Q: What surface of the target, a bacterial DUF434 domain-containing protein, does this minibinder cover?

A: A patch of strands, helices and loops, where hydrophobic side chains lie among charged ones. All structures and outcomes here are computed predictions about that interface, not measurements.

Q: The target sequence is: MLKSESLQIAAEDFRYLLNRGYPRKAALELVGNRYGLTFNERHRLHRGVFSDQDSKWRKARRISFHQIRNKDLAIDGHNVIITLEAGLSGLPLIFGDDGFIRDISGRSGSYRTSERTEEALLLIFEALKRRKPRHTLFLFDAPMSRSGELAKEIRGRLKKEGIPGDARAMKVPEKVLIGFSGIVATTDTAIIDRSKQTVDFAGALLRKRLKPGSILGLRKTPHRSKKIKALTPQGETK

The starting binder is: ESFLTRQLKNAANVYVEEYARENGFPQQHGLTDAESERRHAALGALMNPEEREILRQLQELLREAQEEERRQ

Modelled complex:
Amino acid sequence: MLKSESLQIAAEDFRYLLNRGYPRKAALELVGNRYGLTFNERHRLHRGVFSDQDSKWRKARRISFHQIRNKDLAIDGHNVIITLEAGLSGLPLIFGDDGFIRDISGRSGSYRTSERTEEALLLIFEALKRRKPRHTLFLFDAPMSRSGELAKEIRGRLKKEGIPGDARAMKVPEKVLIGFSGIVATTDTAIIDRSKQTVDFAGALLRKRLKPGSILGLRKTPHRSKKIKALTPQGETK
Amino acid sequence: ESFLTRQLKNAANVYVEEYARENGFPQQHGLTDAESERRHAALGALMNPEEREILRQLQELLREAQEEERRQ
């Protein structure tokens, strides 16, 4: 059995168990043991596979990137920046069942500033200038690396570019994101599930820049050969 | 009042109303600032220490944002 084929079958079983209401941790352990999955492979399942009900619920509240125009936007700061940095660095990404693109490299605990951080910020600001949300609020978790510095730098750039918004490092930013009255840009499932509307900000930008098939897809397409594209992001080359 | 202050008020309200829903209390919507403060105090008194600490942090953030506005 090909390694990619085994992981696809494992994802199918994991999704089945989740659809039956099995606890996520127990289902992942069962499937991981059943197929002899490595830690990395289990992490890929964890980041990318969800029940059909959860996937449908998240997709129903996820908007297209162009729909942020004239809307209030809150950005889960480190989540979006780290996802962009991973894609720009050629690190592995997954296309989740819920339609969100996620980093699966596991670098969060050793995060440090790189030239990719500046590149990620440039992409974000280019997008804000083009899409023109009404207000953009960046939120960073105060204990995280460089949170205060990033918030200050972003506030300065927002003012310099004439972009309405703010940026803050604070305690409990997730509670402010969940309470946010507009659109929330994040891939964090706990925040997505409690937000009124979401957007995959980093994923939209990465799809425009990454080659087709460079993002792992774990959803098996039913016997419709023309549906293979549903497991990979569409034709982004620039 | 600033955009940030409005969002922090909203965050505190959402947090309290989620507590109410999870604990079987009626939810309330469209409250004035004064009504919200009274509701937060009343429900906050019923919260366990961890829940109360989160509410306190949200209230502190709001107070700080309001103070920043008054200085300007």

Call the best design so far the template. Binder Tyr15, in helix 1, rests against target Lys175, and Glu68, in helix 3, forms a salt bridge with target Arg168. Would the Tyr15Leu/Glu68Trp mutant bind less well than the template?

A: Yes, far less well in the prediction, with no reliable placement on the target. Losing the charge pair, the aromatic packing or both could explain it.

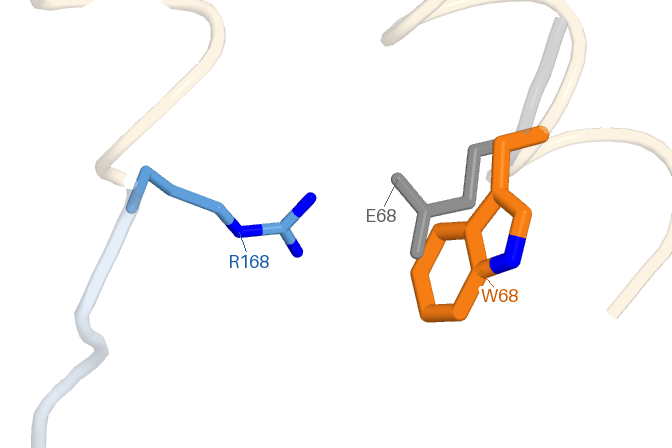
Glu68Trp overlaid on the earlier pose near target Arg168, with the old side chain gray, the new one orange and the target blue. The close-ups each come from a single predicted structure, whose polar contacts are dashed; the text counts only contacts that most of the models share.

Q: Leu8 and Ala11, in binder helix 1, both touch target Val176. How does Leu8Pro/Ala11Leu affect the thermodynamic favourability of binding?

A: It is predicted to go down sharply, leaving the binding position uncertain. Proline probably disrupts the helix, and leucine may not fit alanine's space.

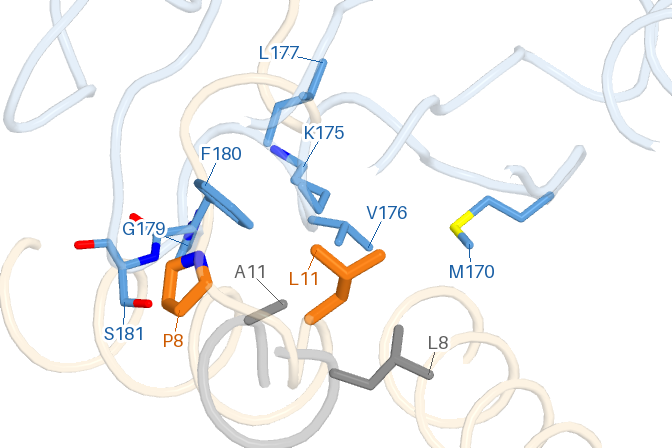
Leu8Pro/Ala11Leu overlaid on the earlier pose, around target Met170, Val176 and Phe180.

Q: Binder Asn10 hydrogen-bonds to the backbone of target Gly179, beside Ala11's contact with target Val176. What happens to affinity with Asn10Thr/Ala11Thr?

A: Predicted affinity falls steeply, and no clear complex emerges. Adjacent threonines, branched near the backbone, may weaken the helix or crowd the target.

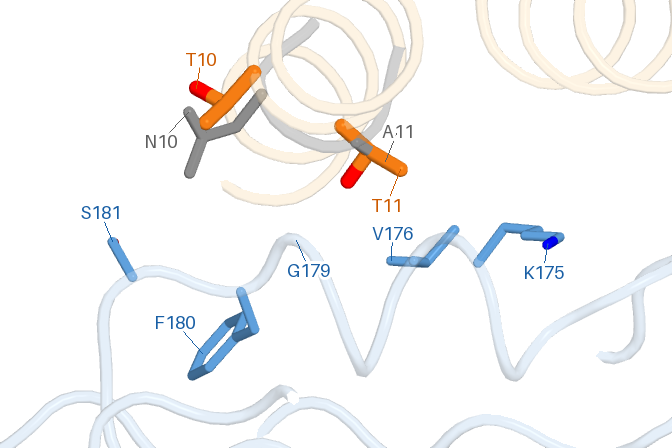
Asn10Thr/Ala11Thr beside target Val176, Gly179 and Ser181.

Q: Gln7, in binder helix 1, lies against target Phe180 and hydrogen-bonds to target Ser181, while Ala11 meets target Val176. Assuming Gln7Val/Ala11Leu, is binding predicted to drop?

A: Yes, greatly, with no dependable pose. Valine cannot make glutamine's side-chain hydrogen bonds, and leucine may again be too bulky.

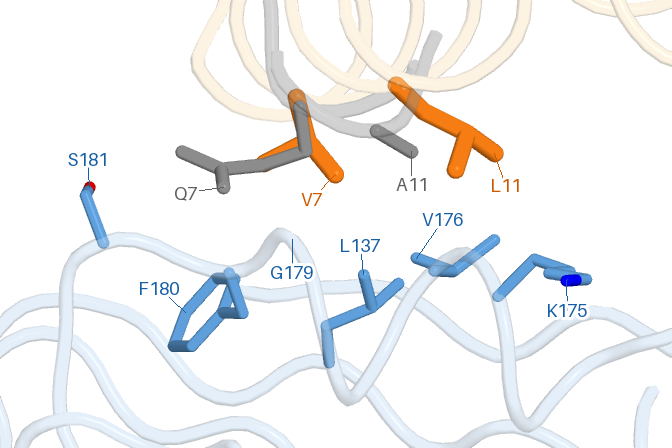
Gln7Val/Ala11Leu beside target Val176, Phe180 and Ser181.

Q: Glu37 and Ala42, in binder helix 2, have no lasting target contact. True or false: Glu37Arg/Ala42Glu no longer binds as well as the template.

A: False; it is predicted to bind better and becomes the template. Neither new residue engages the target, so contacts don't explain the gain.

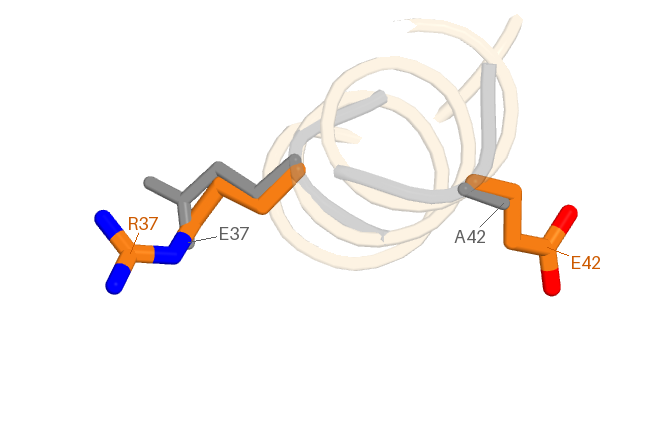
Glu37Arg/Ala42Glu, with no target residue close enough to draw.

Q: Would Ala11Gly/Glu68Asp, shortening the binder's contacts with target Val176 and Arg168, bind less well?

A: Yes, the modelled binding is much poorer and its geometry unclear. Glycine removes a packing methyl group and may loosen the helix, while aspartate may fall short of the arginine.

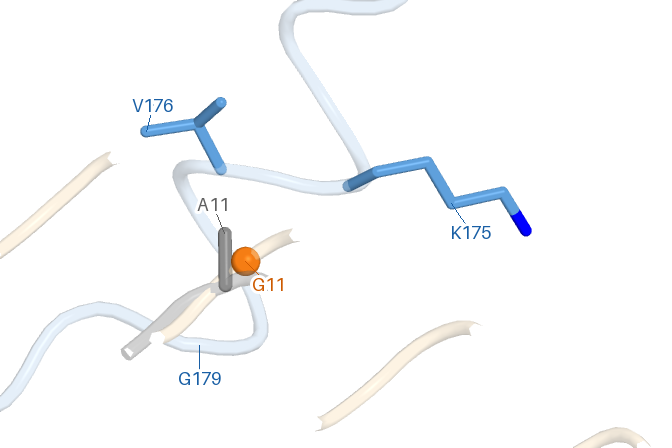
Ala11Gly beside target Lys175, Val176 and Gly179.

Q: In binder helix 1, Leu8 touches target Val176 and Glu18 pairs with target Arg194. How does Leu8Gln/Glu18Gln affect the favourability of binding?

A: It goes far down in the prediction, without a settled pose. Plausible causes are a polar amide at a hydrophobic contact and the loss of a salt bridge.

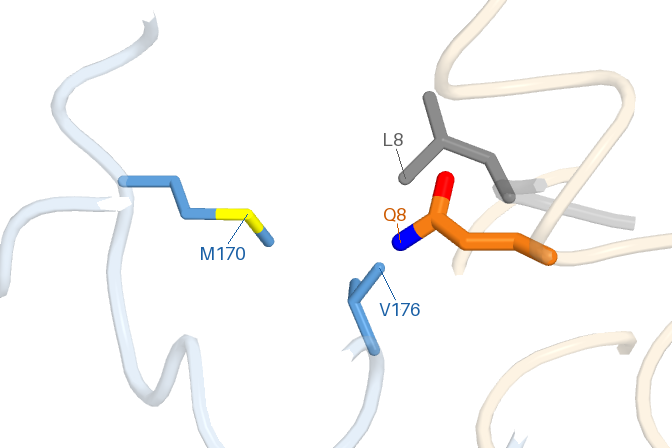
Leu8Gln beside target Met170 and Val176.

Q: Phe3, in binder helix 1, nestles against target Asp72, His135 and Phe180, and Leu58, in helix 3, against target Val172 and Lys175. What happens to affinity with Phe3His/Leu58Phe?

A: Computed affinity falls a long way, and the new contacts are uncertain. Histidine may be too polar, or phenylalanine too large.

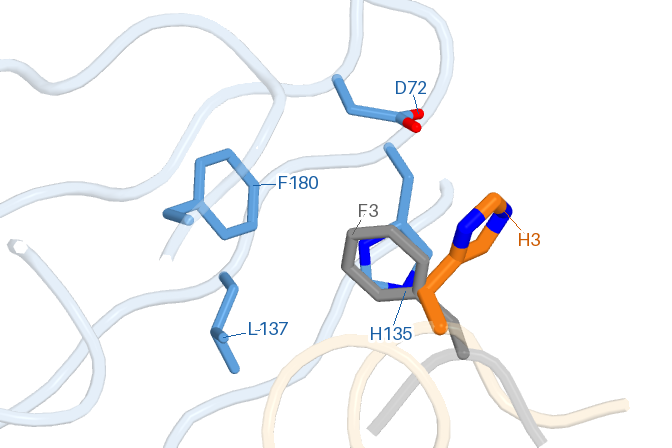
Phe3His among target Asp72, His135, Leu137 and Phe180.

Q: Next to that Phe3 contact, binder Leu4 leans on target Leu137 and Arg168. With Phe3Asn/Leu4Val, is binding predicted to drop?

A: Yes, heavily, and the binder finds no definite position. Both side chains shrink, probably removing hydrophobic cover from the target's strands.

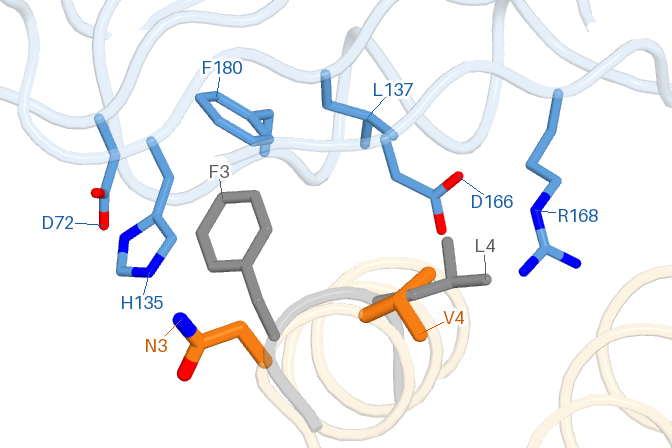
Phe3Asn/Leu4Val overlaid on the earlier pose, near target His135, Leu137, Arg168 and Phe180.

Q: Leu61, in binder helix 3, touches target Met170, while Leu4 covers target Leu137 and Arg168. True or false: Leu4Gly/Leu61Ala binds less well.

A: True, by a wide predicted margin, with no trustworthy pose. Trimming both leucines probably leaves gaps at the interface.

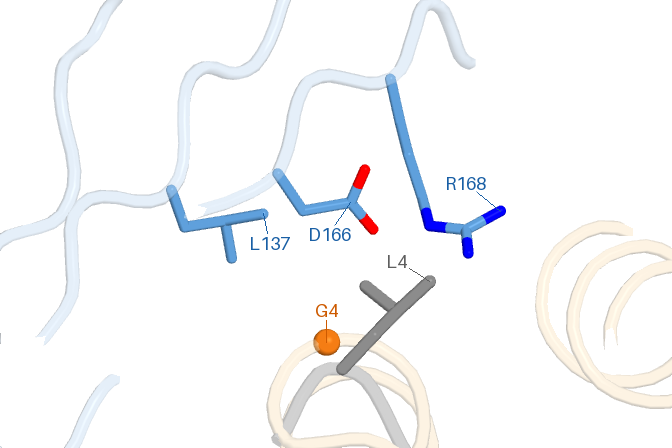
Leu4Gly beside target Leu137, Asp166 and Arg168.

Q: In this template, Asn10 only grazes target Gly179 and Ser181, and Glu68 still pairs with target Arg168. Would Asn10Ser/Glu68Ser bind less well?

A: Yes, it is expected to bind far less well, and its placement is unresolved. The lost salt bridge is a suspect, though serines also tend to destabilize helices.

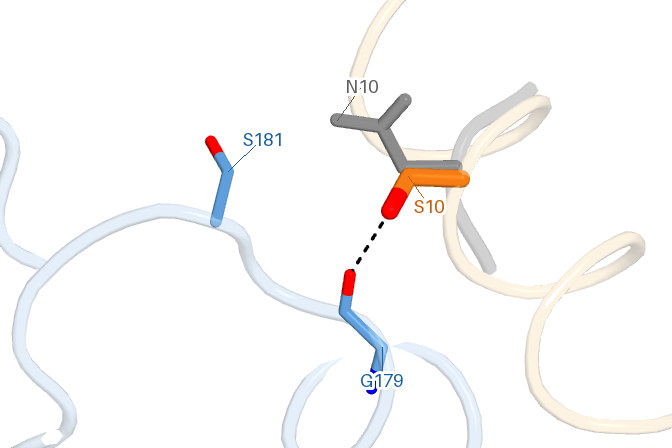
Asn10Ser beside target Gly179 and Ser181.

Q: Binder Leu4 meets target Leu137 and Arg168, and binder Leu58 meets target Val172 and Lys175. How does Leu4His/Leu58Ile affect the favourability of binding?

A: The computed favourability goes down markedly, with no convincing complex. Histidine's polarity or isoleucine's different branching may spoil the packing.

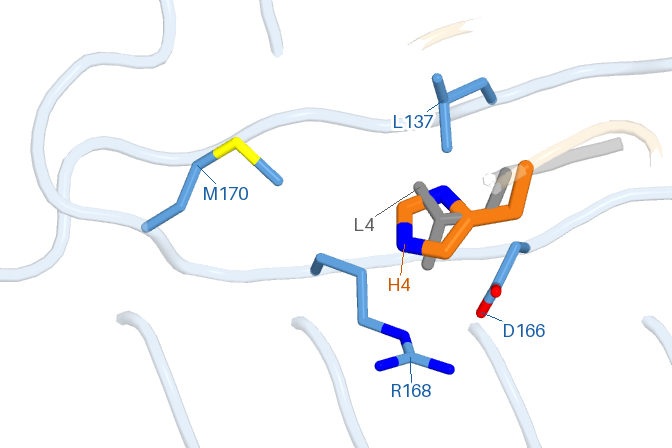
Leu4His overlaid on the earlier pose, near target Leu137, Arg168 and Met170.

Q: Asn23, in binder helix 1, makes no consistent target contact, and Ile54, in helix 3, touches target Lys175. What happens to affinity with Asn23His/Ile54Val?

A: Predicted affinity rises, and this mutant becomes the template. Val54 keeps the lysine contact and His23 gains none, so the reason isn't evident.

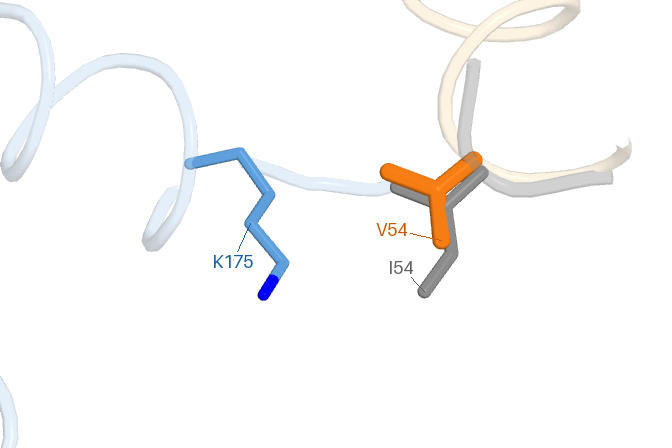
Ile54Val beside target Lys175.

Q: Tyr19, in binder helix 1, has no regular target partner, while Gln57, in helix 3, lies against target Lys171 and Val172. Assuming Tyr19Trp/Gln57Leu, is binding predicted to drop?

A: No, it's predicted to rise, and both changes join the template. Leu57 touches the same residues and may better suit the valine and the lysine's hydrocarbon stem. Trp19 gains no steady contact but could contribute indirectly.

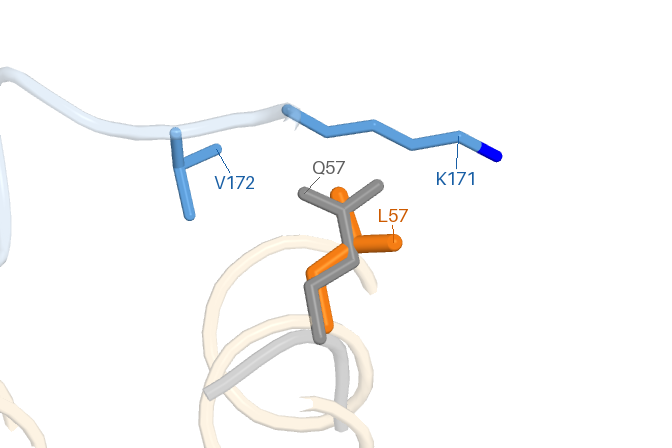
Gln57Leu beside target Lys171 and Val172.

Q: Binder Leu4 still sits on target Leu137 and Arg168, and binder Ala11 on target Val176. True or false: Leu4Glu/Ala11Asn no longer binds as well.

A: True; predicted binding is far weaker, with no firm pose. Both sites probably prefer nonpolar packing, even with an arginine nearby to attract glutamate.

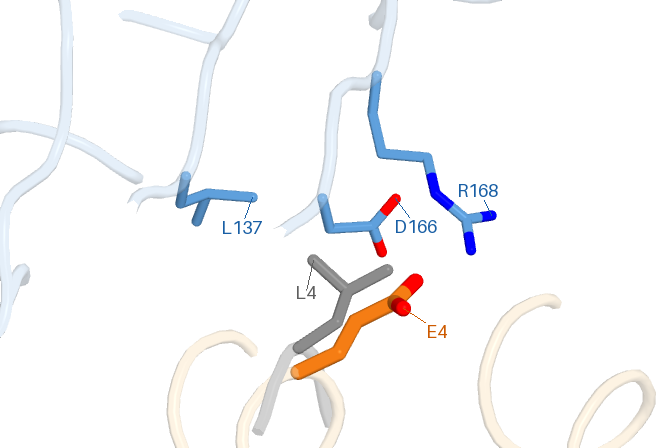
Leu4Glu overlaid on the earlier pose, near target Leu137, Asp166 and Arg168.

Q: Gln27, in a binder loop, lacks a stable target contact, and Val54 touches target Lys175. Would Gln27Arg/Val54Ile bind less well?

A: No, about as well in the prediction, so the template stays. Ile54 meets the same lysine and Arg27 finds no partner. Either side chain seems acceptable at 54, hinting that His23 mattered in the earlier gain.

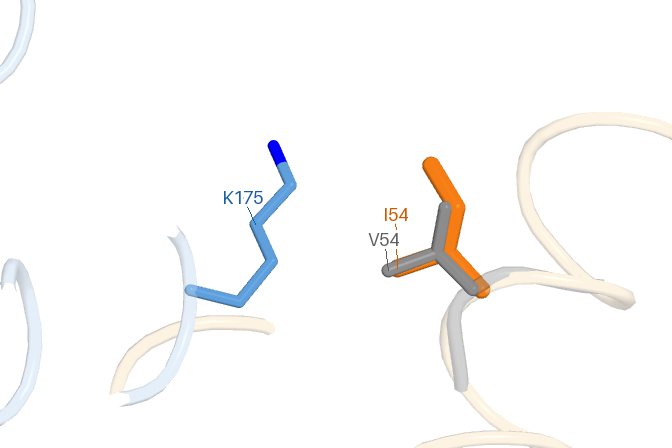
Val54Ile beside target Lys175.

Q: Ala45 and Leu46, in binder helix 2, make no persistent contact with the target. How does Ala45Arg/Leu46Pro affect the favourability of binding?

A: It is predicted to go down. The replacements don't engage the target either, but proline may distort helix 2 and so disturb the binding helices.

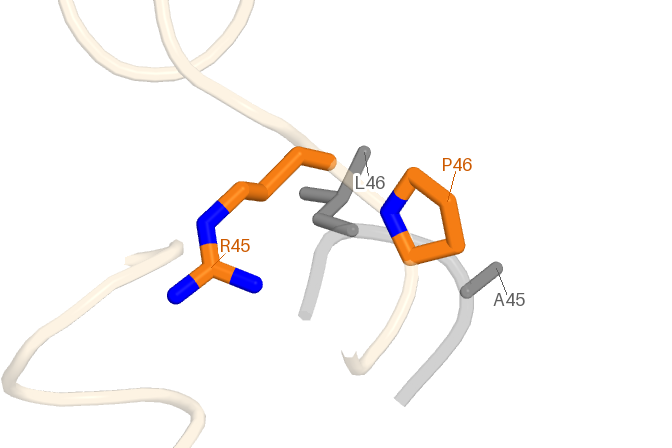
Ala45Arg/Leu46Pro with the old binder overlaid on the new pose, and no target residue near enough to draw.

Q: Binder Gln7 still touches target Phe180 and hydrogen-bonds to target Ser181, while Asn10 brushes target Gly179 and Ser181. What happens to affinity with Gln7Val/Asn10Gln?

A: Predicted affinity holds about steady, and the template is kept. Gln10 remains marginal, while Val7 packs against target Leu137 and Phe180, perhaps offsetting the lost hydrogen bonds. That points to Ala11Leu as the likelier problem in Gln7Val/Ala11Leu, although the template differed.

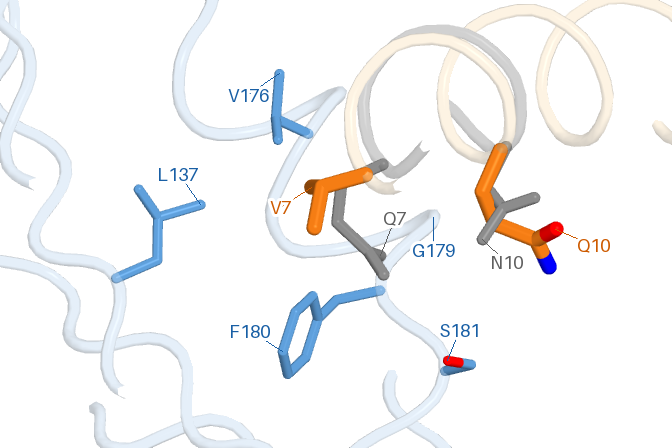
Gln7Val/Asn10Gln beside target Leu137, Gly179, Phe180 and Ser181.

Q: Which design is best overall?

A: The one carrying Tyr19Trp/Asn23His/Glu37Arg/Ala42Glu/Ile54Val/Gln57Leu. It is predicted to bind far better than the start, with a confidently modelled interface. Its sequence is: ESFLTRQLKNAANVYVEEWAREHGFPQQHGLTDAESRRRHAELGALMNPEEREVLRLLQELLREAQEEERRQ

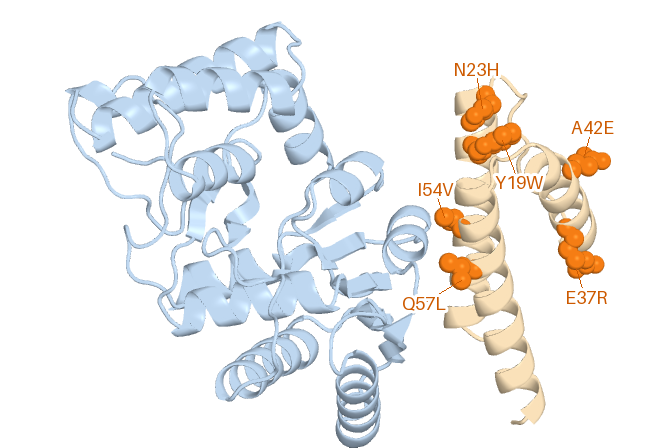
The final complex, with the target pale blue, the binder pale orange and side chains that differ from the start as orange spheres.

Q: What does this target want from a binder?

A: The predictions favor a largely hydrophobic face on binder helices 1 and 3. Aromatic Phe3 and aliphatic Leu4 cover the area around target Leu137, Leu8 and small Ala11 meet target Val176, and Val14 and Tyr15 cover target Gly179 and Lys175. On helix 3, valine or isoleucine at 54 and leucines at 57, 58 and 61 suit the target stretch from Met170 to Lys175. Binder Glu18 and Glu68 flank this face, pairing with target Arg194 and Arg168.

Binder positions 7 and 10 allow some variation, and changes away from the interface can help. The predictions argue against helix prolines, replacing Ala11, smaller or polar residues at 3, 4 and 8, and giving up the salt bridges. Because every mutant carries paired changes, each single-position preference remains an inference.